Biochemist: The target is a two-component response regulator from Gammaproteobacteria, and the site is a patch of helices with an adjoining loop.

Its sequence is MNTSILLVDDHEIVRRGCRELLAHGDYHVTHEAASGEKAWRLFLSESPRVIVLDLSMDNMGGLEIVRRVHAHDTRTAVLVFTMHDDPTYATRALKAGAMGYITKTSPPESLLEGIEKVLKGSIYLSQDIAQAIALSELSIHDNPVKALSAREFEVFQLLVDGHSNPQIAQTLSLSHKSVSNYVLRIKHKLAADSIADLVRLAINQGLTKHNVVPDRRPSRSRSGRHPSSMA

The starting minibinder is SLERRYEKSGPELEFDRFVYARFLAARDAFYAENPDVAGDPDSPDRQEYDFTDRILSAALQNSRDRHARLRRRVRAAQ

The two are predicted to dock like this:
Amino acid sequence: MNTSILLVDDHEIVRRGCRELLAHGDYHVTHEAASGEKAWRLFLSESPRVIVLDLSMDNMGGLEIVRRVHAHDTRTAVLVFTMHDDPTYATRALKAGAMGYITKTSPPESLLEGIEKVLKGSIYLSQDIAQAIALSELSIHDNPVKALSAREFEVFQLLVDGHSNPQIAQTLSLSHKSVSNYVLRIKHKLAADSIADLVRLAINQGLTKHNVVPDRRPSRSRSGRHPSSMA
Amino acid sequence: SLERRYEKSGPELEFDRFVYARFLAARDAFYAENPDVAGDPDSPDRQEYDFTDRILSAALQNSRDRHARLRRRVRAAQ
Repeated sequence: MNTSILLVDDHEIVRRGCRELLAHGDYHVTHEAASGEKAWRLFLSESPRVIVLDLSMDNMGGLEIVRRVHAHDTRTAVLVFTMHDDPTYATRALKAGAMGYITKTSPPESLLEGIEKVLKGSIYLSQDIAQAIALSELSIHDNPVKALSAREFEVFQLLVDGHSNPQIAQTLSLSHKSVSNYVLRIKHKLAADSIADLVRLAINQGLTKHNVVPDRRPSRSRSGRHPSSMA
Repeated sequence: SLERRYEKSGPELEFDRFVYARFLAARDAFYAENPDVAGDPDSPDRQEYDFTDRILSAALQNSRDRHARLRRRVRAAQ
């Protein structure tokens, strides 16, 4: 039986390397796309069994492709193959329906192992991403941002990047009331009294585009305790 | 080399076993303090634990299979 593989990456030299690697496992790439839009059209017309997908393309975001394919047809396995090694992003891809996540820095045999596993209906993770996800889950109490829901995290990211509540509402297609409620929940979950507290937390966790800020302790005096705030 | 890959795969498997065991212990401790969450499959906390269980058990199985495959190849080369 021939396994139909759609390879999606916007760099031709990467696609060539993937074709050569897959050929070592007797897999042949049947279709290629350099953009999310072409990938979506090919998915609809060709119904590939496996999509090998890079997440960093410029038009239709890679996570959106994962969501659309999963919602449309769960028979097609999406296997992410990317330079992104952030366990939070990998977790989102898996929650969106990806059947595997492999970093491009992984040993070459990882892609072949991944295809074998997803064809059997099993999830595959390259070792580095599996360990990163495991460590982030074990340290959830040391990383309170992990306690945010997916939507709360999106709002949090826009807040710490300097967007206003109306801008967030527009960007995420939410009402102003919904955004206000999310902001209150975020502050509560992260024990933050201000946007500045949220920004400081984001910087300490490497979650903002501007990671060059030194010590940002509040300028308040030596008092850090309020007996009335103890529960 | 094949031997070097096999030697790395043992500690990697032991690490994945350790992490999964630690996850299960943390989950069980949380459920002991929050039995209503443990009993509610629609709870967001329960759903997060079930998702993490699925991911970490898959990672452990991937590591098990890799270690076993490498062990067989090393033994066949001897």

What holds them together?

Structural biologist: The binder's first and third helices cover hydrophobic target residues such as Leu94, Ile123 and Ala134, with salt bridges around the edge. The binder has 78 residues, so any higher number belongs to the target. All structures and binding outcomes here are computed from models, not measured.

Biochemist: What happens with Phe51→Ala and Asn62→Asp?

Structural biologist: Predicted affinity falls sharply, and no reliable pose emerges. Phe51 originally rests against Thr91, Leu94 and Lys95, while Asn62 touches Tyr124 and hydrogen-bonds to the Leu125 backbone. Losing the ring or putting a charge beside that loop could each be costly. We keep the starting design.

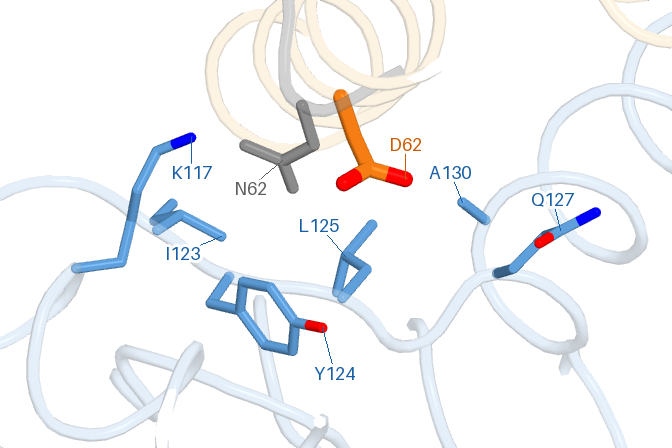
Asn62→Asp near Tyr124 and Leu125, with the old side chain gray, the new one orange and target residues blue. These views use one predicted model apiece and draw its polar contacts as dashes; a bond that most other predictions lack is treated as absent in the text.

Biochemist: And Phe15→Trp, Arg22→Gln and Asp65→Glu?

Structural biologist: Predicted affinity is lower, again without a dependable pose. The original residues meet Gln131 and Leu135, Leu138, and Lys117, respectively. A bulkier ring or altered reach might disturb those contacts, but no single swap can be blamed.

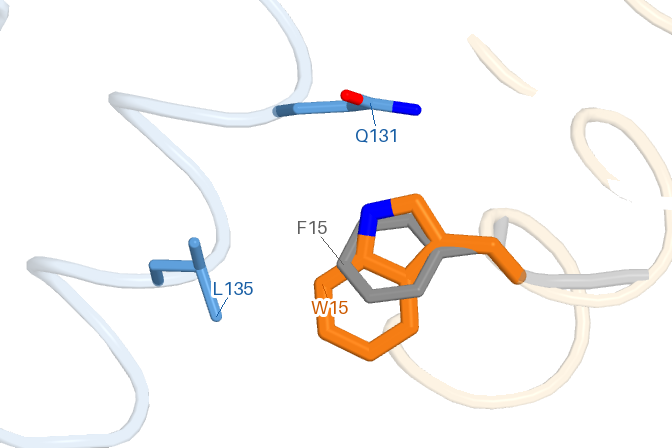
Phe15→Trp, laid onto the earlier pose, beside Gln131 and Leu135.

Biochemist: What about Val19→Leu?

Structural biologist: Predicted affinity rises greatly, making this the best design so far. Valine touches Ala134; leucine also reaches Gln131 and Leu135, plausibly burying more hydrophobic surface. The binder shifts, gaining a hydrogen bond from Asp16 to Gln131 while losing some contacts, including Asn62's bond to Leu125.

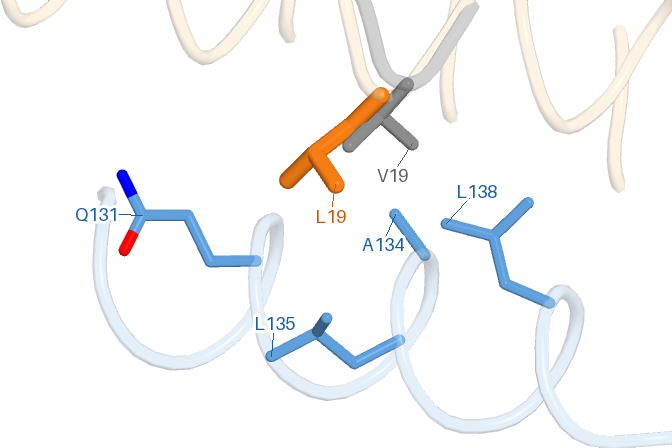
Val19→Leu among Gln131, Ala134 and Leu135.

Biochemist: How does Phe23→His fare on that background?

Structural biologist: It lowers predicted affinity. Phenylalanine only grazes Glu137 and Leu138, whereas histidine hydrogen-bonds to Glu137. The binder moves, gaining contacts through Ala26 and Phe30 but separating Thr52 from Glu137. The new bond may not repay the cost of stripping water from polar groups. We keep Phe23.

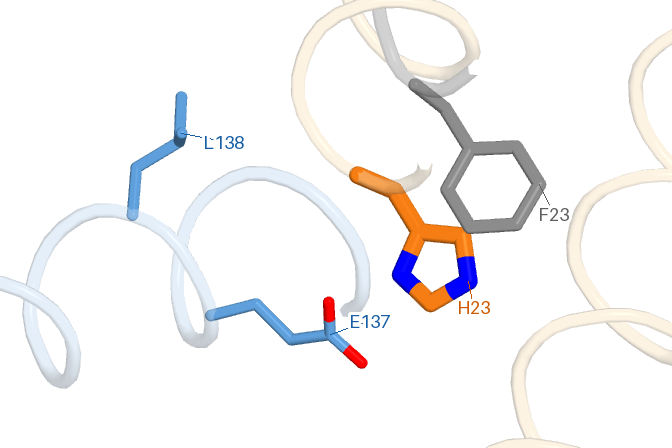
Phe23→His beside Glu137 and Leu138.

Biochemist: And Ala59→Asp?

Structural biologist: Predicted affinity is much lower, with no trustworthy pose. Alanine lies just within reach of Leu125 and Ala130, a nonpolar spot that probably has little room for a larger, charged group.

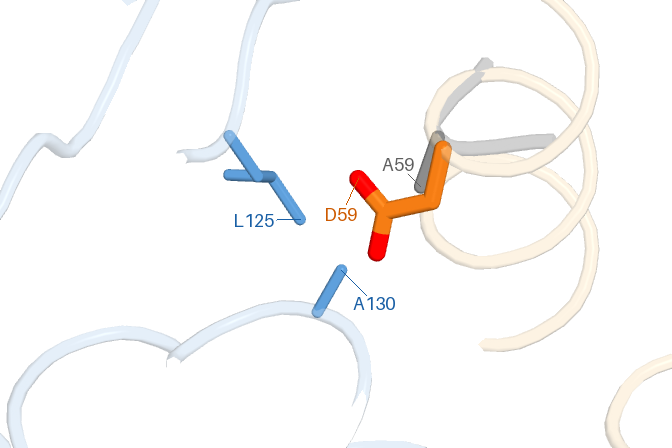
Ala59→Asp, laid onto the earlier pose, near Leu125 and Ala130.

Biochemist: What does Phe51→Tyr do?

Structural biologist: Predicted affinity drops steeply. The ring still lies against Leu94 and Lys95, and its hydroxyl adds hydrogen bonds to their backbone. The contacts don't explain the drop, though a polar tip may be costly to accommodate here.

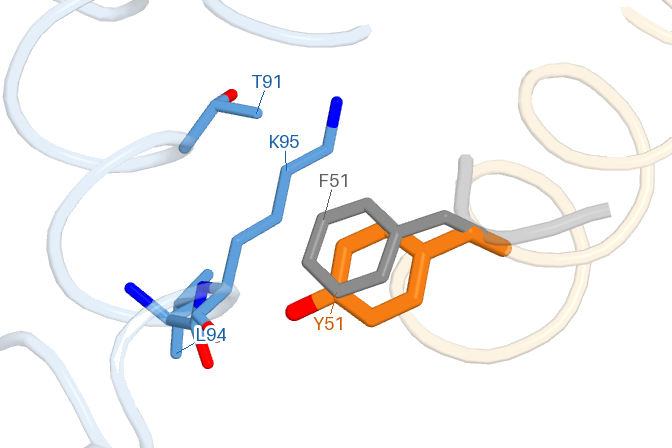
Phe51→Tyr beside Thr91, Leu94 and Lys95.

Biochemist: How about Asp16→Leu with Phe18→Tyr?

Structural biologist: Predicted affinity is higher, and both swaps join the best design so far. Position 16 trades hydrogen bonds with Gln127 and Gln131 for nonpolar contact with Ala130. Neither ring at 18 touches the target consistently. As the pose shifts, Ser63 and the Glu12 backbone bond to Gln127, and Asn62 meets Lys117. Removing an interface charge may help, but neither swap appears alone.

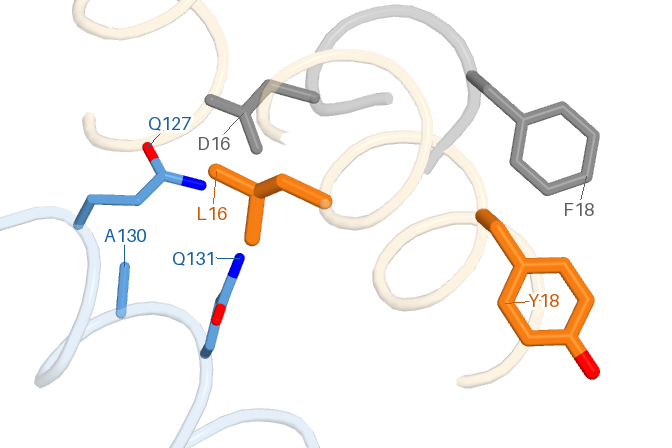
Asp16→Leu and Phe18→Tyr, with Gln127, Ala130 and Gln131.

Biochemist: And Asp42→Ser?

Structural biologist: Predicted affinity is essentially unchanged. Neither residue in this binder loop makes lasting contact with the target, and we keep aspartate.

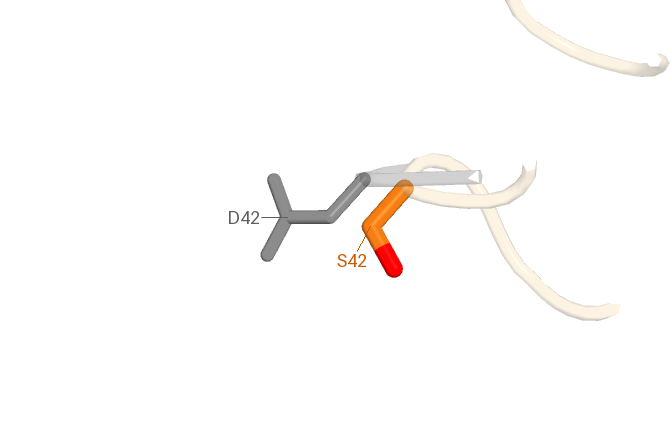
Asp42→Ser, with no target residue close enough to draw.

Biochemist: What comes of Ala26→Val, Glu33→Lys and Phe51→Val?

Structural biologist: A large fall in predicted affinity. Val26 makes firmer contact with His141 than alanine does, and position 33 stays clear of the target. Val51 keeps Lys95 but loses Leu94, and the shifted pose parts Asn62 from Lys117. I suspect the missing ring, although these swaps come together.

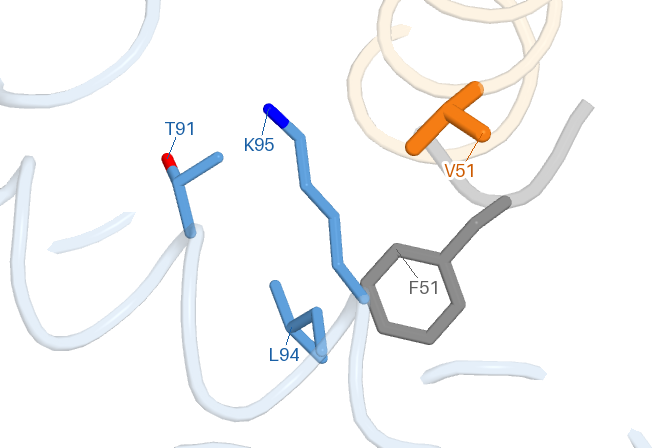
Phe51→Val near Thr91, Leu94 and Lys95.

Biochemist: And Ser43→Asp?

Structural biologist: Predicted affinity stays about level. This loop position has no steady target partner before or after, so the charge probably faces water. Serine stays.

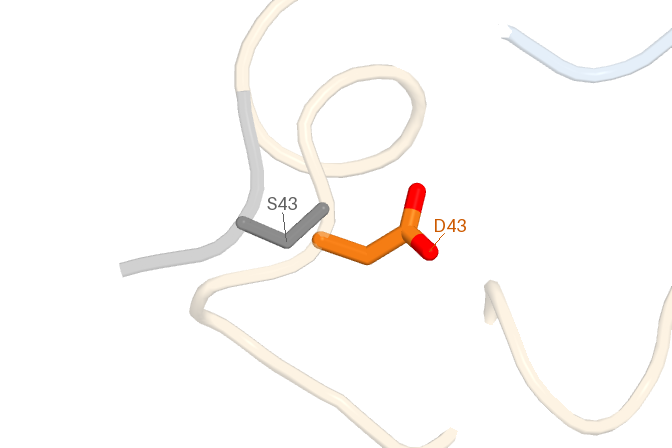
Ser43→Asp, with no target residue within drawing range.

Biochemist: What about Arg5→Ile, Leu19→Val and Gln61→Glu?

Structural biologist: Predicted affinity rises, so this becomes the best design so far. Position 5 gives up its salt bridge to Glu109, while Glu61 forms one with Lys117, which neutral glutamine cannot. Val19 touches Ala134 and Glu137, releasing Gln131 and Leu135. Glu12 moves from Gln127 to Gln131, and Phe15 from Gln131 to Ala134. The new bridge may help, but this combination doesn't show that valine itself beats leucine.

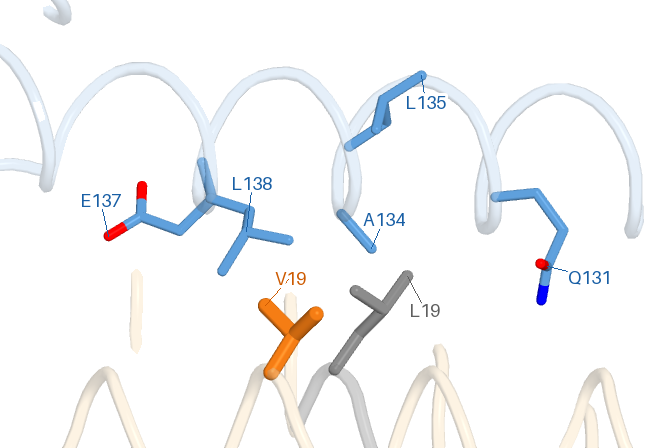
Leu19→Val among Gln131, Ala134, Leu135 and Glu137.

Biochemist: How do Ala59→Met and Glu61→Gln compare?

Structural biologist: Predicted affinity is lower. Methionine extends beyond alanine's partner, Ala130, to Leu125, Ile133 and Ala134, but the binder shifts and Ile55 loses Ile133. Gln61 also forfeits the Lys117 bridge. Crowding, the lost charge or both could be responsible.

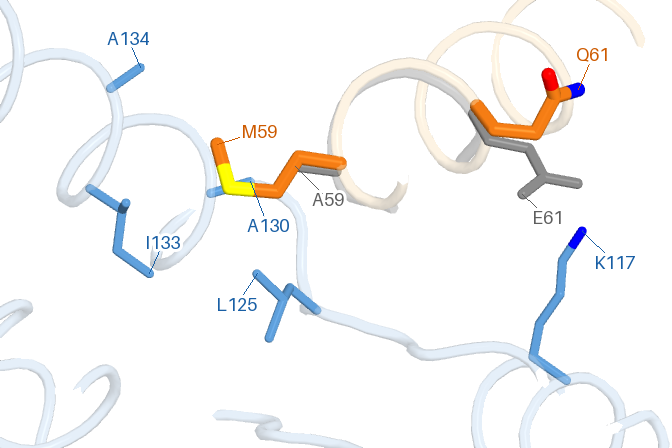
Ala59→Met and Glu61→Gln, with Lys117, Leu125, Ala130 and Ile133.

Biochemist: And Ala59→Leu alone?

Structural biologist: Predicted affinity falls a long way, even with Glu61 in place. Leucine adds contact with Leu125, but Ile55 loses Ile133, Asn62 loses Tyr124, and Glu12's backbone bond to Gln131 disappears. Taken with aspartate and methionine, this suggests that larger side chains here get in the way of neighboring contacts.

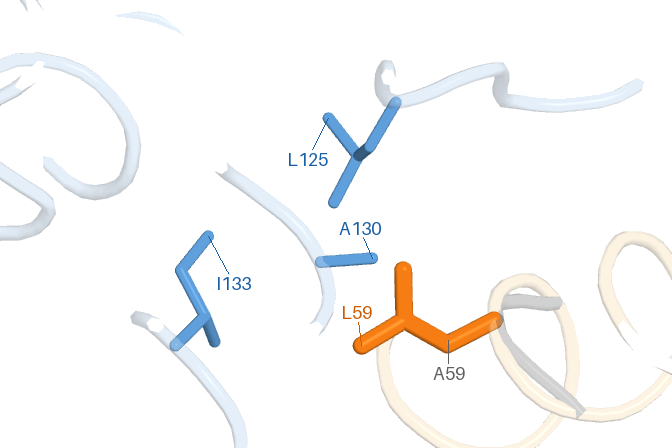
Ala59→Leu, with the old binder laid onto the new pose, near Leu125, Ala130 and Ile133.

Biochemist: What happens with Phe30→Glu and Glu48→Val?

Structural biologist: Predicted affinity is far lower. Phe30's contact with Ser149 and Glu48's salt bridge to Lys95 both vanish, and neither replacement finds a partner. Glu12 regains Gln127, apparently too little to compensate. Either loss could dominate.

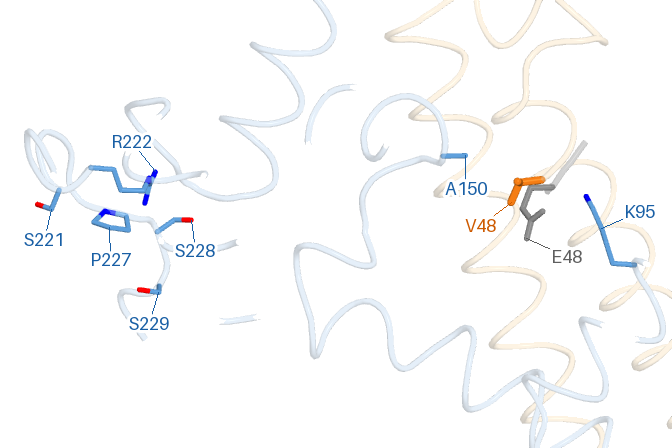
Glu48→Val near Lys95, Ala150 and target residues including Ser221 and Arg222.

Biochemist: And Val19→Tyr?

Structural biologist: Predicted affinity falls heavily. Tyrosine leaves Ala134 and Glu137 for Leu135 and Leu138. Phe15 also loses Ala134 and Glu12 loses Gln131, despite some new contacts nearby. The ring is probably too bulky to sit against Ala134 as valine and leucine do.

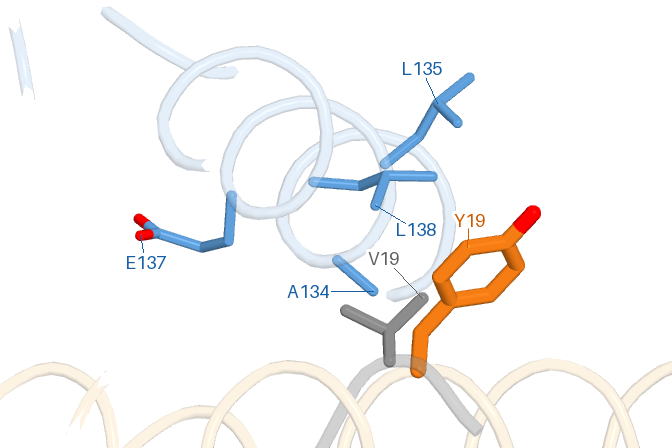
Val19→Tyr among Ala134, Leu135, Glu137 and Leu138.

Biochemist: Which design comes out best overall?

Structural biologist: The one carrying Arg5→Ile, Asp16→Leu, Phe18→Tyr and Gln61→Glu, with position 19 back at valine. Its predicted affinity is far higher than the start's, and its interface is modeled with confidence.

Its sequence is SLERIYEKSGPELEFLRYVYARFLAARDAFYAENPDVAGDPDSPDRQEYDFTDRILSAALENSRDRHARLRRRVRAAQ

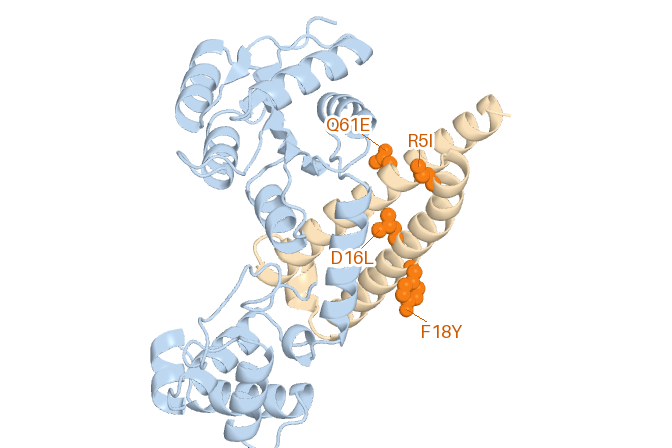
The final complex, with the target pale blue, the binder pale orange and side chains differing from the start as orange spheres.

Biochemist: So what does this target want from a binder?

Structural biologist: The predictions favor a close-fitting hydrophobic center: phenylalanine at 51 against Leu94 and Lys95, isoleucine at 55 against Leu94 and Ile133, a small alanine at 59 against Ala130, and valine or leucine at 19 against Ala134. Phe15 and Tyr18 cover Leu138, and Asn62 hydrogen-bonds to the target loop's backbone.

Around that center, the favored design pairs opposite charges: Glu48 with Lys95, Glu61 and Asp65 with Lys117, Arg69 with Glu113, and Arg73 with Glu109. Evidence is firmest at 19, 51 and 59, where single swaps isolate the effect; the rest comes from combined swaps or contacts alone. Loop positions 42 and 43 seem to matter little.

The predictions argue against enlarging or charging 59, replacing Phe51, or putting tyrosine at 19 or histidine at 23, even where a swap adds a contact or hydrogen bond.